# Designing a minibinder against HPr, substitution by substitution

The starting design is a 77-residue helical minibinder that rests its first two helices, and the loop after them, against the phosphocarrier protein HPr.

Target sequence: MITEHIKVKNEEGLHARPASKFVKKANSYRSNIEIIFKDLRADGKSIMGVMSLGIRRGDKITLKIDGPDEEKARQELIDFFQAGLVKS

Starting design: SPEDEAMDEAILRALKALMSRKYSRAKTAKAKLAVVKVGQIVLAELKKQPEWAKLYRKFKKFVRKIEAKFKAEFGNQ

Structure prediction before any mutation:
Amino acid sequence: MITEHIKVKNEEGLHARPASKFVKKANSYRSNIEIIFKDLRADGKSIMGVMSLGIRRGDKITLKIDGPDEEKARQELIDFFQAGLVKS
Amino acid sequence: SPEDEAMDEAILRALKALMSRKYSRAKTAKAKLAVVKVGQIVLAELKKQPEWAKLYRKFKKFVRKIEAKFKAEFGNQ
């Protein structure tokens, strides 16, 4: 299982169009993908779940990826947020 | 642009299909209500963004249909 802490830098955040693109990419992986924002959790493969989080530019989120292709999923999904990793 | 409009229509279709599927697969009134509530939250998020006004209005119409279906099935409970 991989845990990534991400600051959302893209202008539209994770709204309808970027959310749709994220969900399509997430569904191409076997790994389970969870997005955590504040106290909310959503399945990263569910467009309703992702859109319901209300993630905007500047928000800090946690991405949990667990499965056989988790490293590849991590690399490609981080790009959607145009983020430097939030470390330590 | 025509590409943006095509993507917005695809998003609308996906939202409607997923909400319908989750609603029909839910076995209890509580589980069906949870589906309705997530749809309402998505609708509220769409409302915050003026560029999504058309998508908001179309999805709102669909969410109202599912709310009415829920009330018809469980409204006296």

On binder helix 1, D4, M7, D8 and I11 gather around target R17, with D8 forming a salt bridge, while L15, L18 and M19 lie against target M48. Helix 2 covers target M48, M51 and S52, and the loop reaches target H15, A16 and R17.

All structures and effects on binding here are computed predictions, not measurements. Each trial alters the best binder so far, called the reference, and is compared with it.

## Trial 1: W52Y

Will W52Y let the binder engage the target more strongly?

Result: Yes, far more strongly in the prediction. The loop tryptophan lies against target A16 and R17. Tyrosine keeps both contacts, adds target H15 and hydrogen-bonds to the backbone of R17, while the backbone of binder E51 also bonds to that arginine. The smaller ring may simply fit better, whatever the new bonds contribute. W52Y enters the reference.

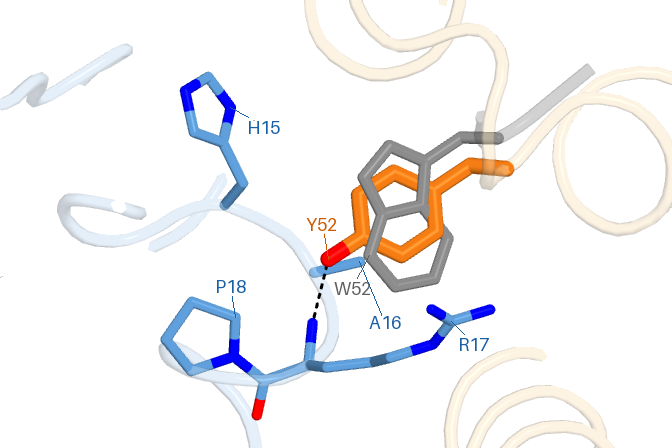
W52Y beside target H15, A16, R17 and P18, with the old side chain gray, the new one orange and target residues blue. Dashes in these pictures mark polar contacts in a single prediction; the discussion ignores those that don't recur across predictions.

## Trial 2: A14T

Does the A14T variant lose affinity for the target?

Result: No, predicted affinity is preserved. Alanine and threonine both only graze target I47 from helix 1. Binder I11 gains a contact with that residue as binder L15 loses one, perhaps an even exchange. The reference keeps A14.

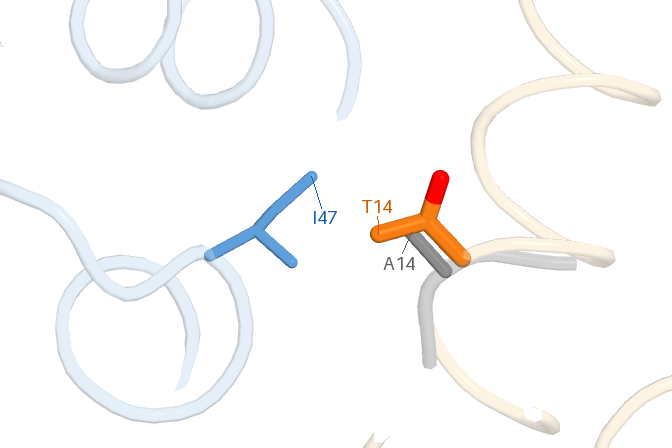
A14T beside target I47.

## Trial 3: I11T and R64K

Do I11T and R64K compromise binding relative to the reference?

Result: Yes, they compromise predicted binding. Binder I11 nestles against target A16, R17 and S20, and threonine trades this packing for a hydrogen bond to S20. Position 64, on helix 3, has no lasting target contact with either side chain. Lost nonpolar packing is the likelier cause, though the substitutions are not tested separately. Neither is kept.

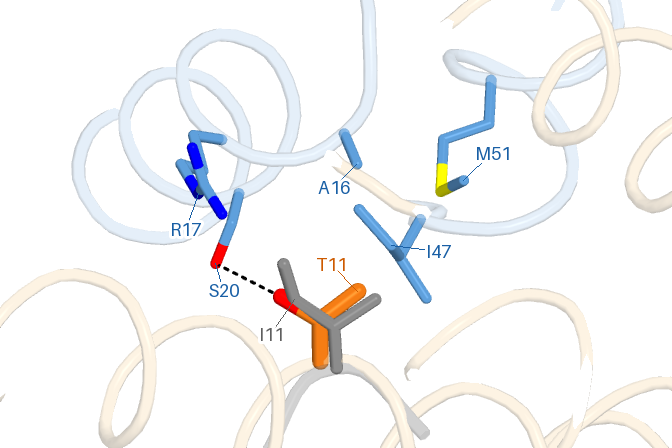
I11T among target A16, R17, S20, I47 and M51.

## Trial 4: E51W

What does E51W do to the interaction with the target?

Result: It loosens the modelled interaction. The backbone of binder E51 hydrogen-bonds to target R17, although its side chain sits near the like charge of target E12. Tryptophan removes that charge but loses the bond and merely brushes target H15 and R17. A bulky ring probably suits this loop position less than a polar group does, and E51 stays.

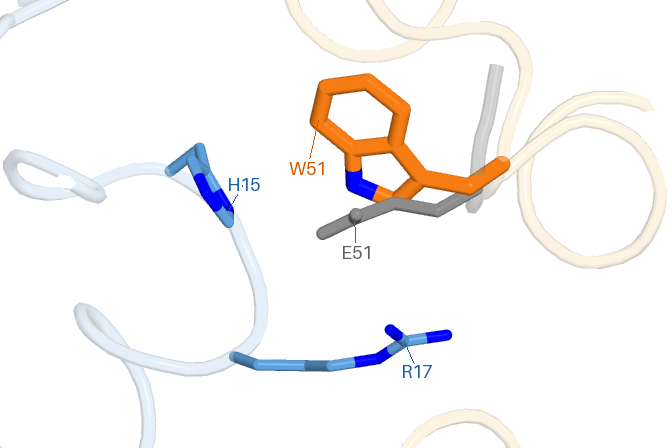
E51W near target H15 and R17.

## Trial 5: G39Y

Is binding to the target worse or better with G39Y?

Result: Far worse, as predicted by the model. Glycine on helix 2 hardly reaches target M48. Tyrosine presses against it, but binder L18 and M19 lose their hold on that methionine, and binder L15 loses target I47. The ring appears to crowd helix 1 away from the target. G39 stays.

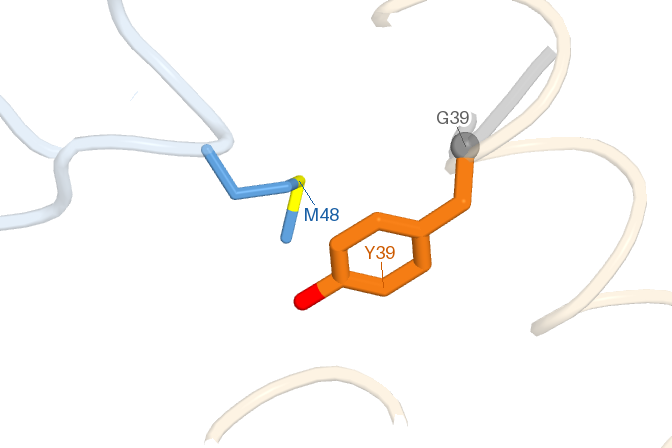
G39Y beside target M48.

## Trial 6: E45N and F59W

Are E45N and F59W likely to hurt the interaction?

Result: No, they are predicted to help. On helix 2, E45 rests against target G54, whereas asparagine hydrogen-bonds to the backbone of target M51 and S52, a task well suited to a short amide. Position 59, on helix 3, makes no persistent target contact before or after. The contacts point to N45, but W59 could contribute through the fold. Both join the reference.

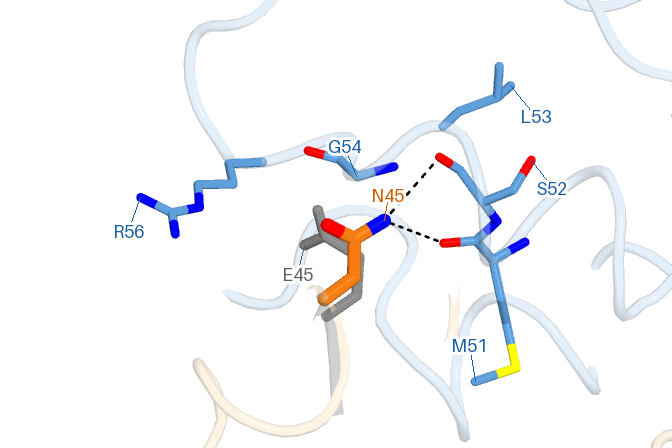
E45N near target M51, S52, L53, G54 and R56.

## Trial 7: D4E

Will D4E let the binder engage the target more strongly?

Result: No, the computed binding is about as strong. Either acid, early in helix 1, lies against target R17 and forms a salt bridge with it. The flexible arginine presumably accommodates both lengths. D4 stays.

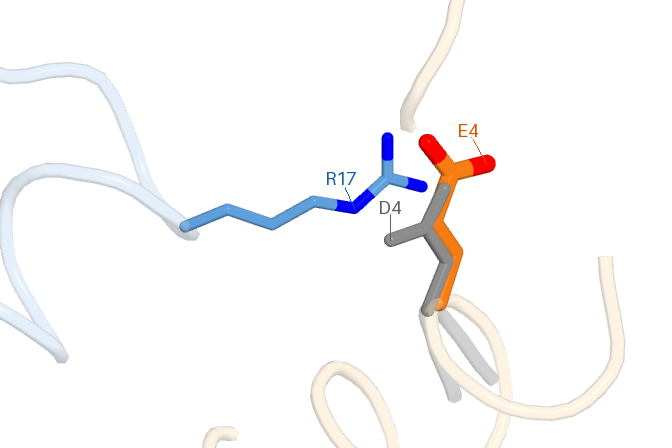
D4E beside target R17.

## Trial 8: Y52S

Does the Y52S variant lose affinity for the target?

Result: No, modelled affinity is preserved. Serine gives up tyrosine's packing on target H15, A16 and R17 and its bond to the R17 backbone, and only skims A16. However, binder Q49 gains a hydrogen bond to the backbone of target A16, and binder E51 gains one to target H15. These may compensate, so a ring seems dispensable here. The reference keeps Y52.

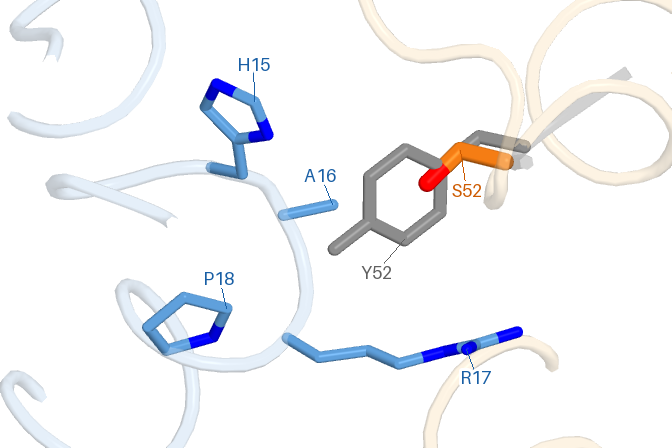
Y52S beside target H15, A16, R17 and P18.

## Trial 9: N45L and Y52I

Do N45L and Y52I compromise binding relative to the reference?

Result: Yes, predicted binding suffers greatly. The binder cannot be placed reliably, so its new contacts are unknown. Leucine's side chain cannot reproduce asparagine's bonds to the backbone of target M51 and S52, and branched isoleucine may fit poorly where tyrosine meets target H15, A16 and R17. Either or both could be responsible, and neither is kept.

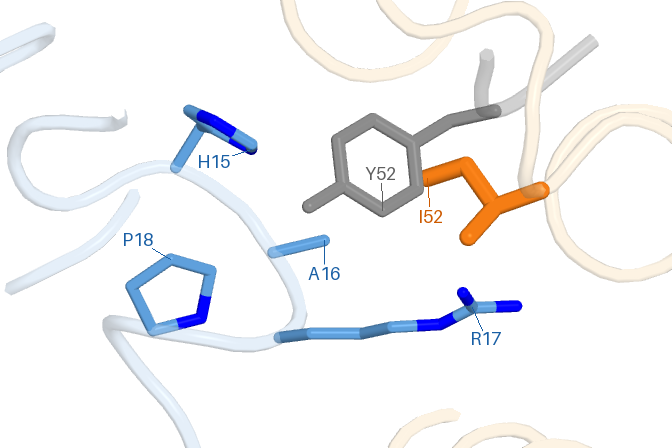
Y52I with target H15, A16, R17 and P18.

## Trial 10: L15F

What does L15F do to the interaction with the target?

Result: It greatly loosens the predicted interaction. Binder L15 sits on helix 1 against the nonpolar patch of target I47, M48 and M51. With phenylalanine, no dependable arrangement of the complex emerges. The ring is plausibly too large and rigid for the space, though there are no contacts to confirm this. L15 stays.

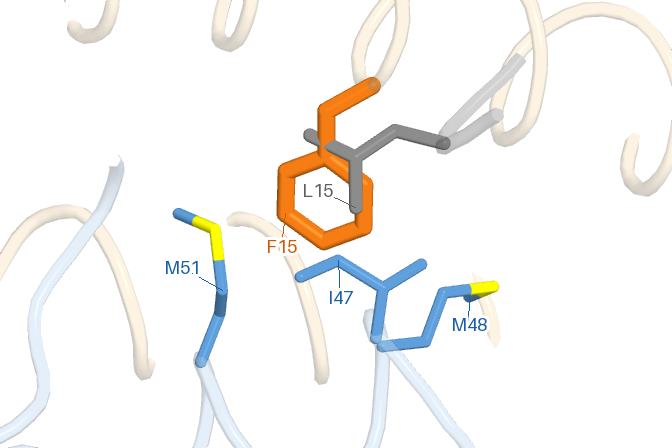
L15F with target I47, M48 and M51.

## Trial 11: V42M

Is binding to the target worse or better with V42M?

Result: Computed binding is far worse. Both side chains reach target M48, M51 and S52 from helix 2. With methionine, binder K22 gains contact with target M48, but binder N45 loses its bond to the backbone of target S52. The longer chain may disturb the close seating of the helix. V42 stays.

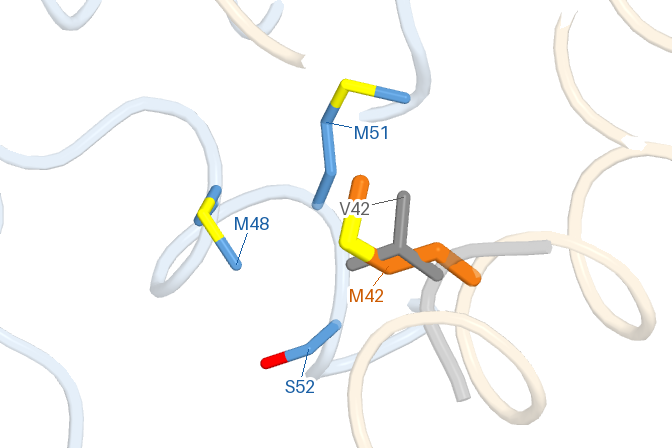
V42M beside target M48, M51 and S52.

## Trial 12: Y52W

Is Y52W likely to hurt the interaction?

Result: Yes, it is expected to hurt it badly. The restored tryptophan contacts target H15, A16 and R17 but lacks tyrosine's bond to the R17 backbone. Binder V42 also loses target M48, while binder N45 gains target G54. Since serine is tolerated without that bond, tryptophan's bulk is the more plausible problem. Y52 stays.

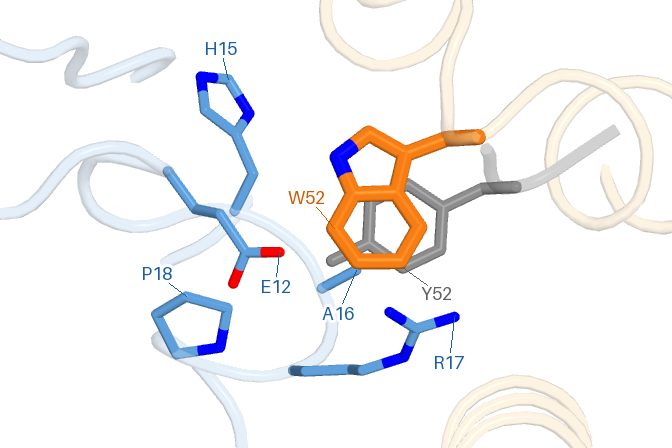
Y52W near target E12, H15, A16, R17 and P18.

## Trial 13: I11L

Will I11L let the binder engage the target more strongly?

Result: No, less strongly in the model. Isoleucine contacts target A16, R17 and S20, whereas leucine keeps A16 but turns toward target I47 and M51. Taken with the threonine variant, this suggests that packing against target R17 and S20 matters, and that nonpolar character alone is not enough. I11 stays.

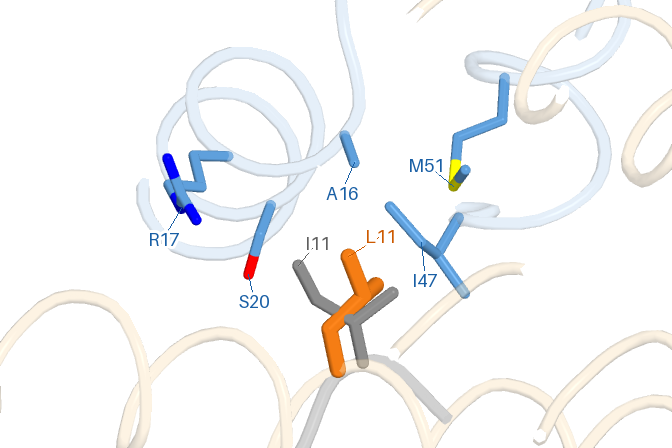
I11L among target A16, R17, S20, I47 and M51.

## Trial 14: I41R and Q49Y

Does the variant with I41R and Q49Y lose affinity for the target?

Result: No, computed affinity is preserved. On helix 2, arginine keeps isoleucine's contact with target S52, bonds to its backbone and reaches target L40. In the loop, tyrosine lies against target H15 as glutamine does. Binder I11 also gains target M51. The added contacts bring no evident benefit, and neither substitution is kept.

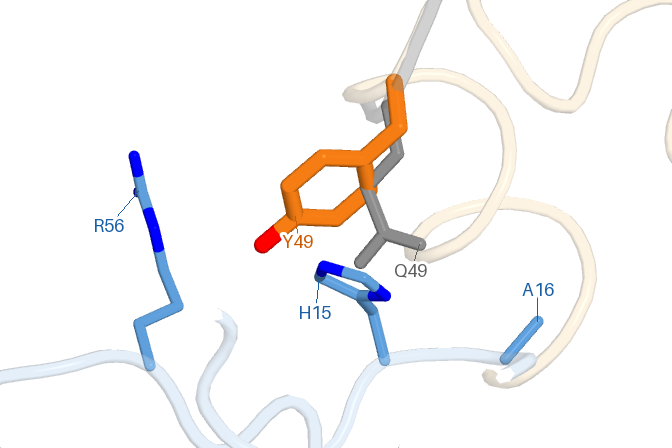
Q49Y near target H15, A16 and R56.

## Trial 15: E51D

Does E51D compromise binding relative to the reference?

Result: No, it is predicted to match it. In the current reference, binder E51 only grazes target R17, while aspartate bonds to that arginine through its own backbone. The loop seems to accept either acid, and this bond appears to count for little. E51 stays.

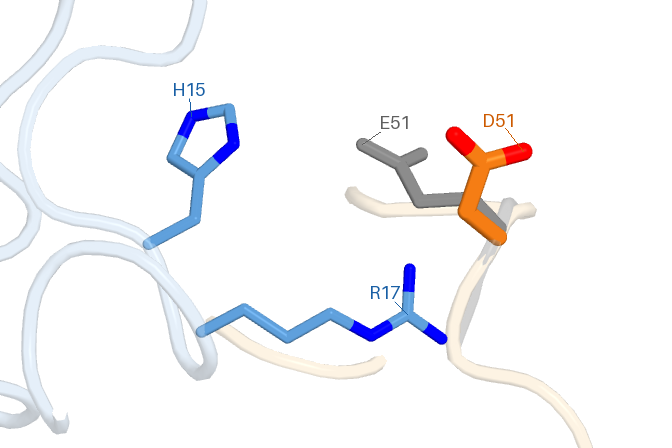
E51D near target H15 and R17.

## Trial 16: L18E

What does L18E do to the interaction with the target?

Result: It tightens the predicted interaction. Leucine on helix 1 leans on target M48. Glutamate keeps that contact, touches and hydrogen-bonds to target S46, and bonds to the backbone of target I47. This is the start of a target helix, where free backbone NH groups typically welcome a carboxylate, which probably explains the gain. L18E joins the reference.

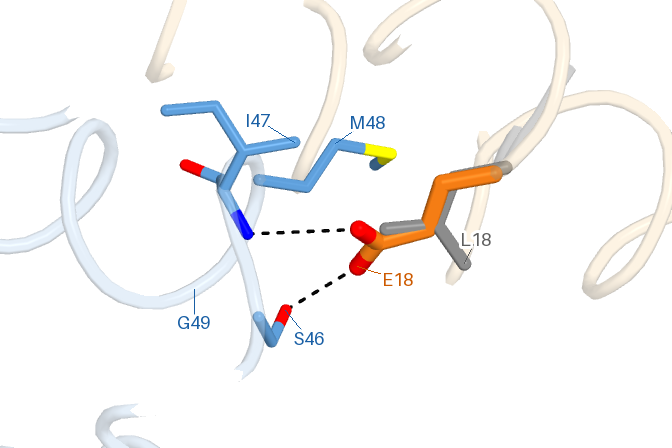
L18E beside target S46, I47, M48 and G49.

## Trial 17: M7Q

Is binding to the target worse or better with M7Q?

Result: Neither; predicted binding is about the same. Methionine on helix 1 lies across target R17 and K21. Glutamine keeps the arginine contact and bonds to its backbone but leaves the lysine, apparently a balanced trade. M7 stays.

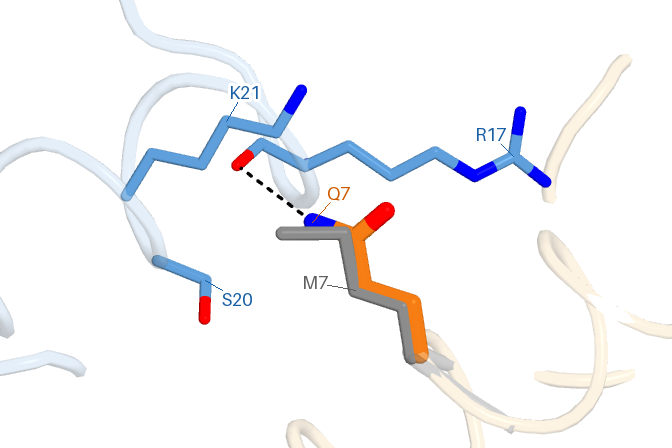
M7Q near target R17, S20 and K21.

## Trial 18: Q49E and E51Q

Are Q49E and E51Q likely to hurt the interaction?

Result: No, it is expected to stay much the same. Binder E49 retains glutamine's contact with target H15 and adds a hydrogen bond. Binder Q51 bonds through its backbone to target R17, where E51 only brushes H15 and R17. Meanwhile, binder K48 comes near the like charge of target R56, possibly offsetting these loop bonds. Neither substitution is kept.

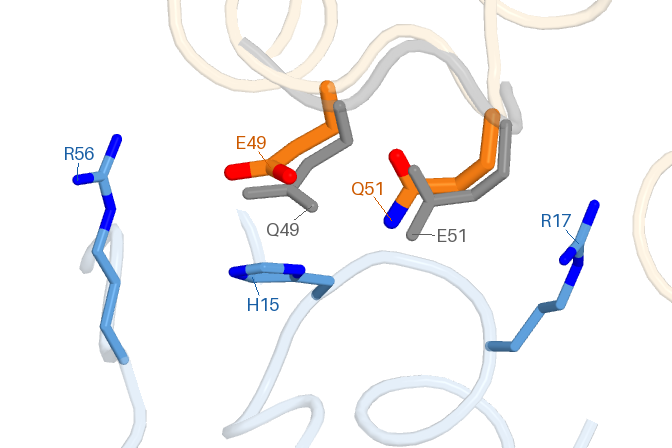
Q49E and E51Q near target H15, R17 and R56.

## The final design and what HPr wants

The best design carries W52Y, E45N, F59W and L18E. Its interface is modelled with confidence, and it is predicted to bind far better than the start.

Final design: SPEDEAMDEAILRALKAEMSRKYSRAKTAKAKLAVVKVGQIVLANLKKQPEYAKLYRKWKKFVRKIEAKFKAEFGNQ

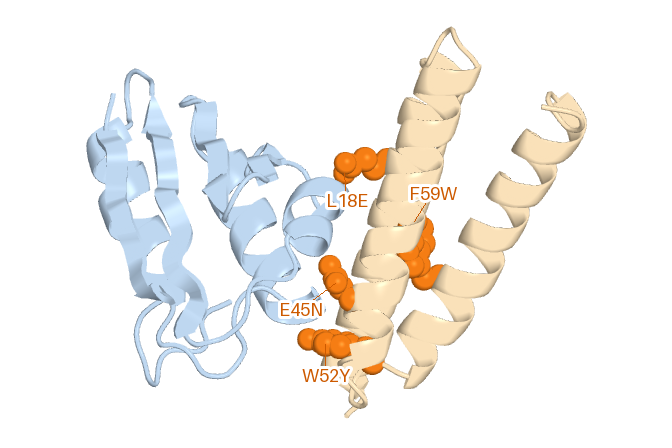
The final complex, with the target pale blue, the binder pale orange and side chains that differ from the start as orange spheres.

The predictions favor a closely fitted nonpolar center: isoleucine at binder position 11 against target A16, R17 and S20, with leucine at 15 and valine at 42 against target M48 and M51. Extra bulk fares very poorly in L15F, G39Y and V42M, and even the change of shape in I11L carries a cost.

Around that center, they favor polar groups that meet the target's backbone. Glutamate at binder position 18 suits the site at target S46 and I47, and asparagine at 45, introduced only alongside W59, reaches target M51 and S52. Acids at binder positions 4 and 8 pair with target R17, though position 8 is never varied.

In the binder's loop, the predictions favor tyrosine at 52, with serine doing about as well, and a polar side chain at 51. Tryptophan is best avoided at both.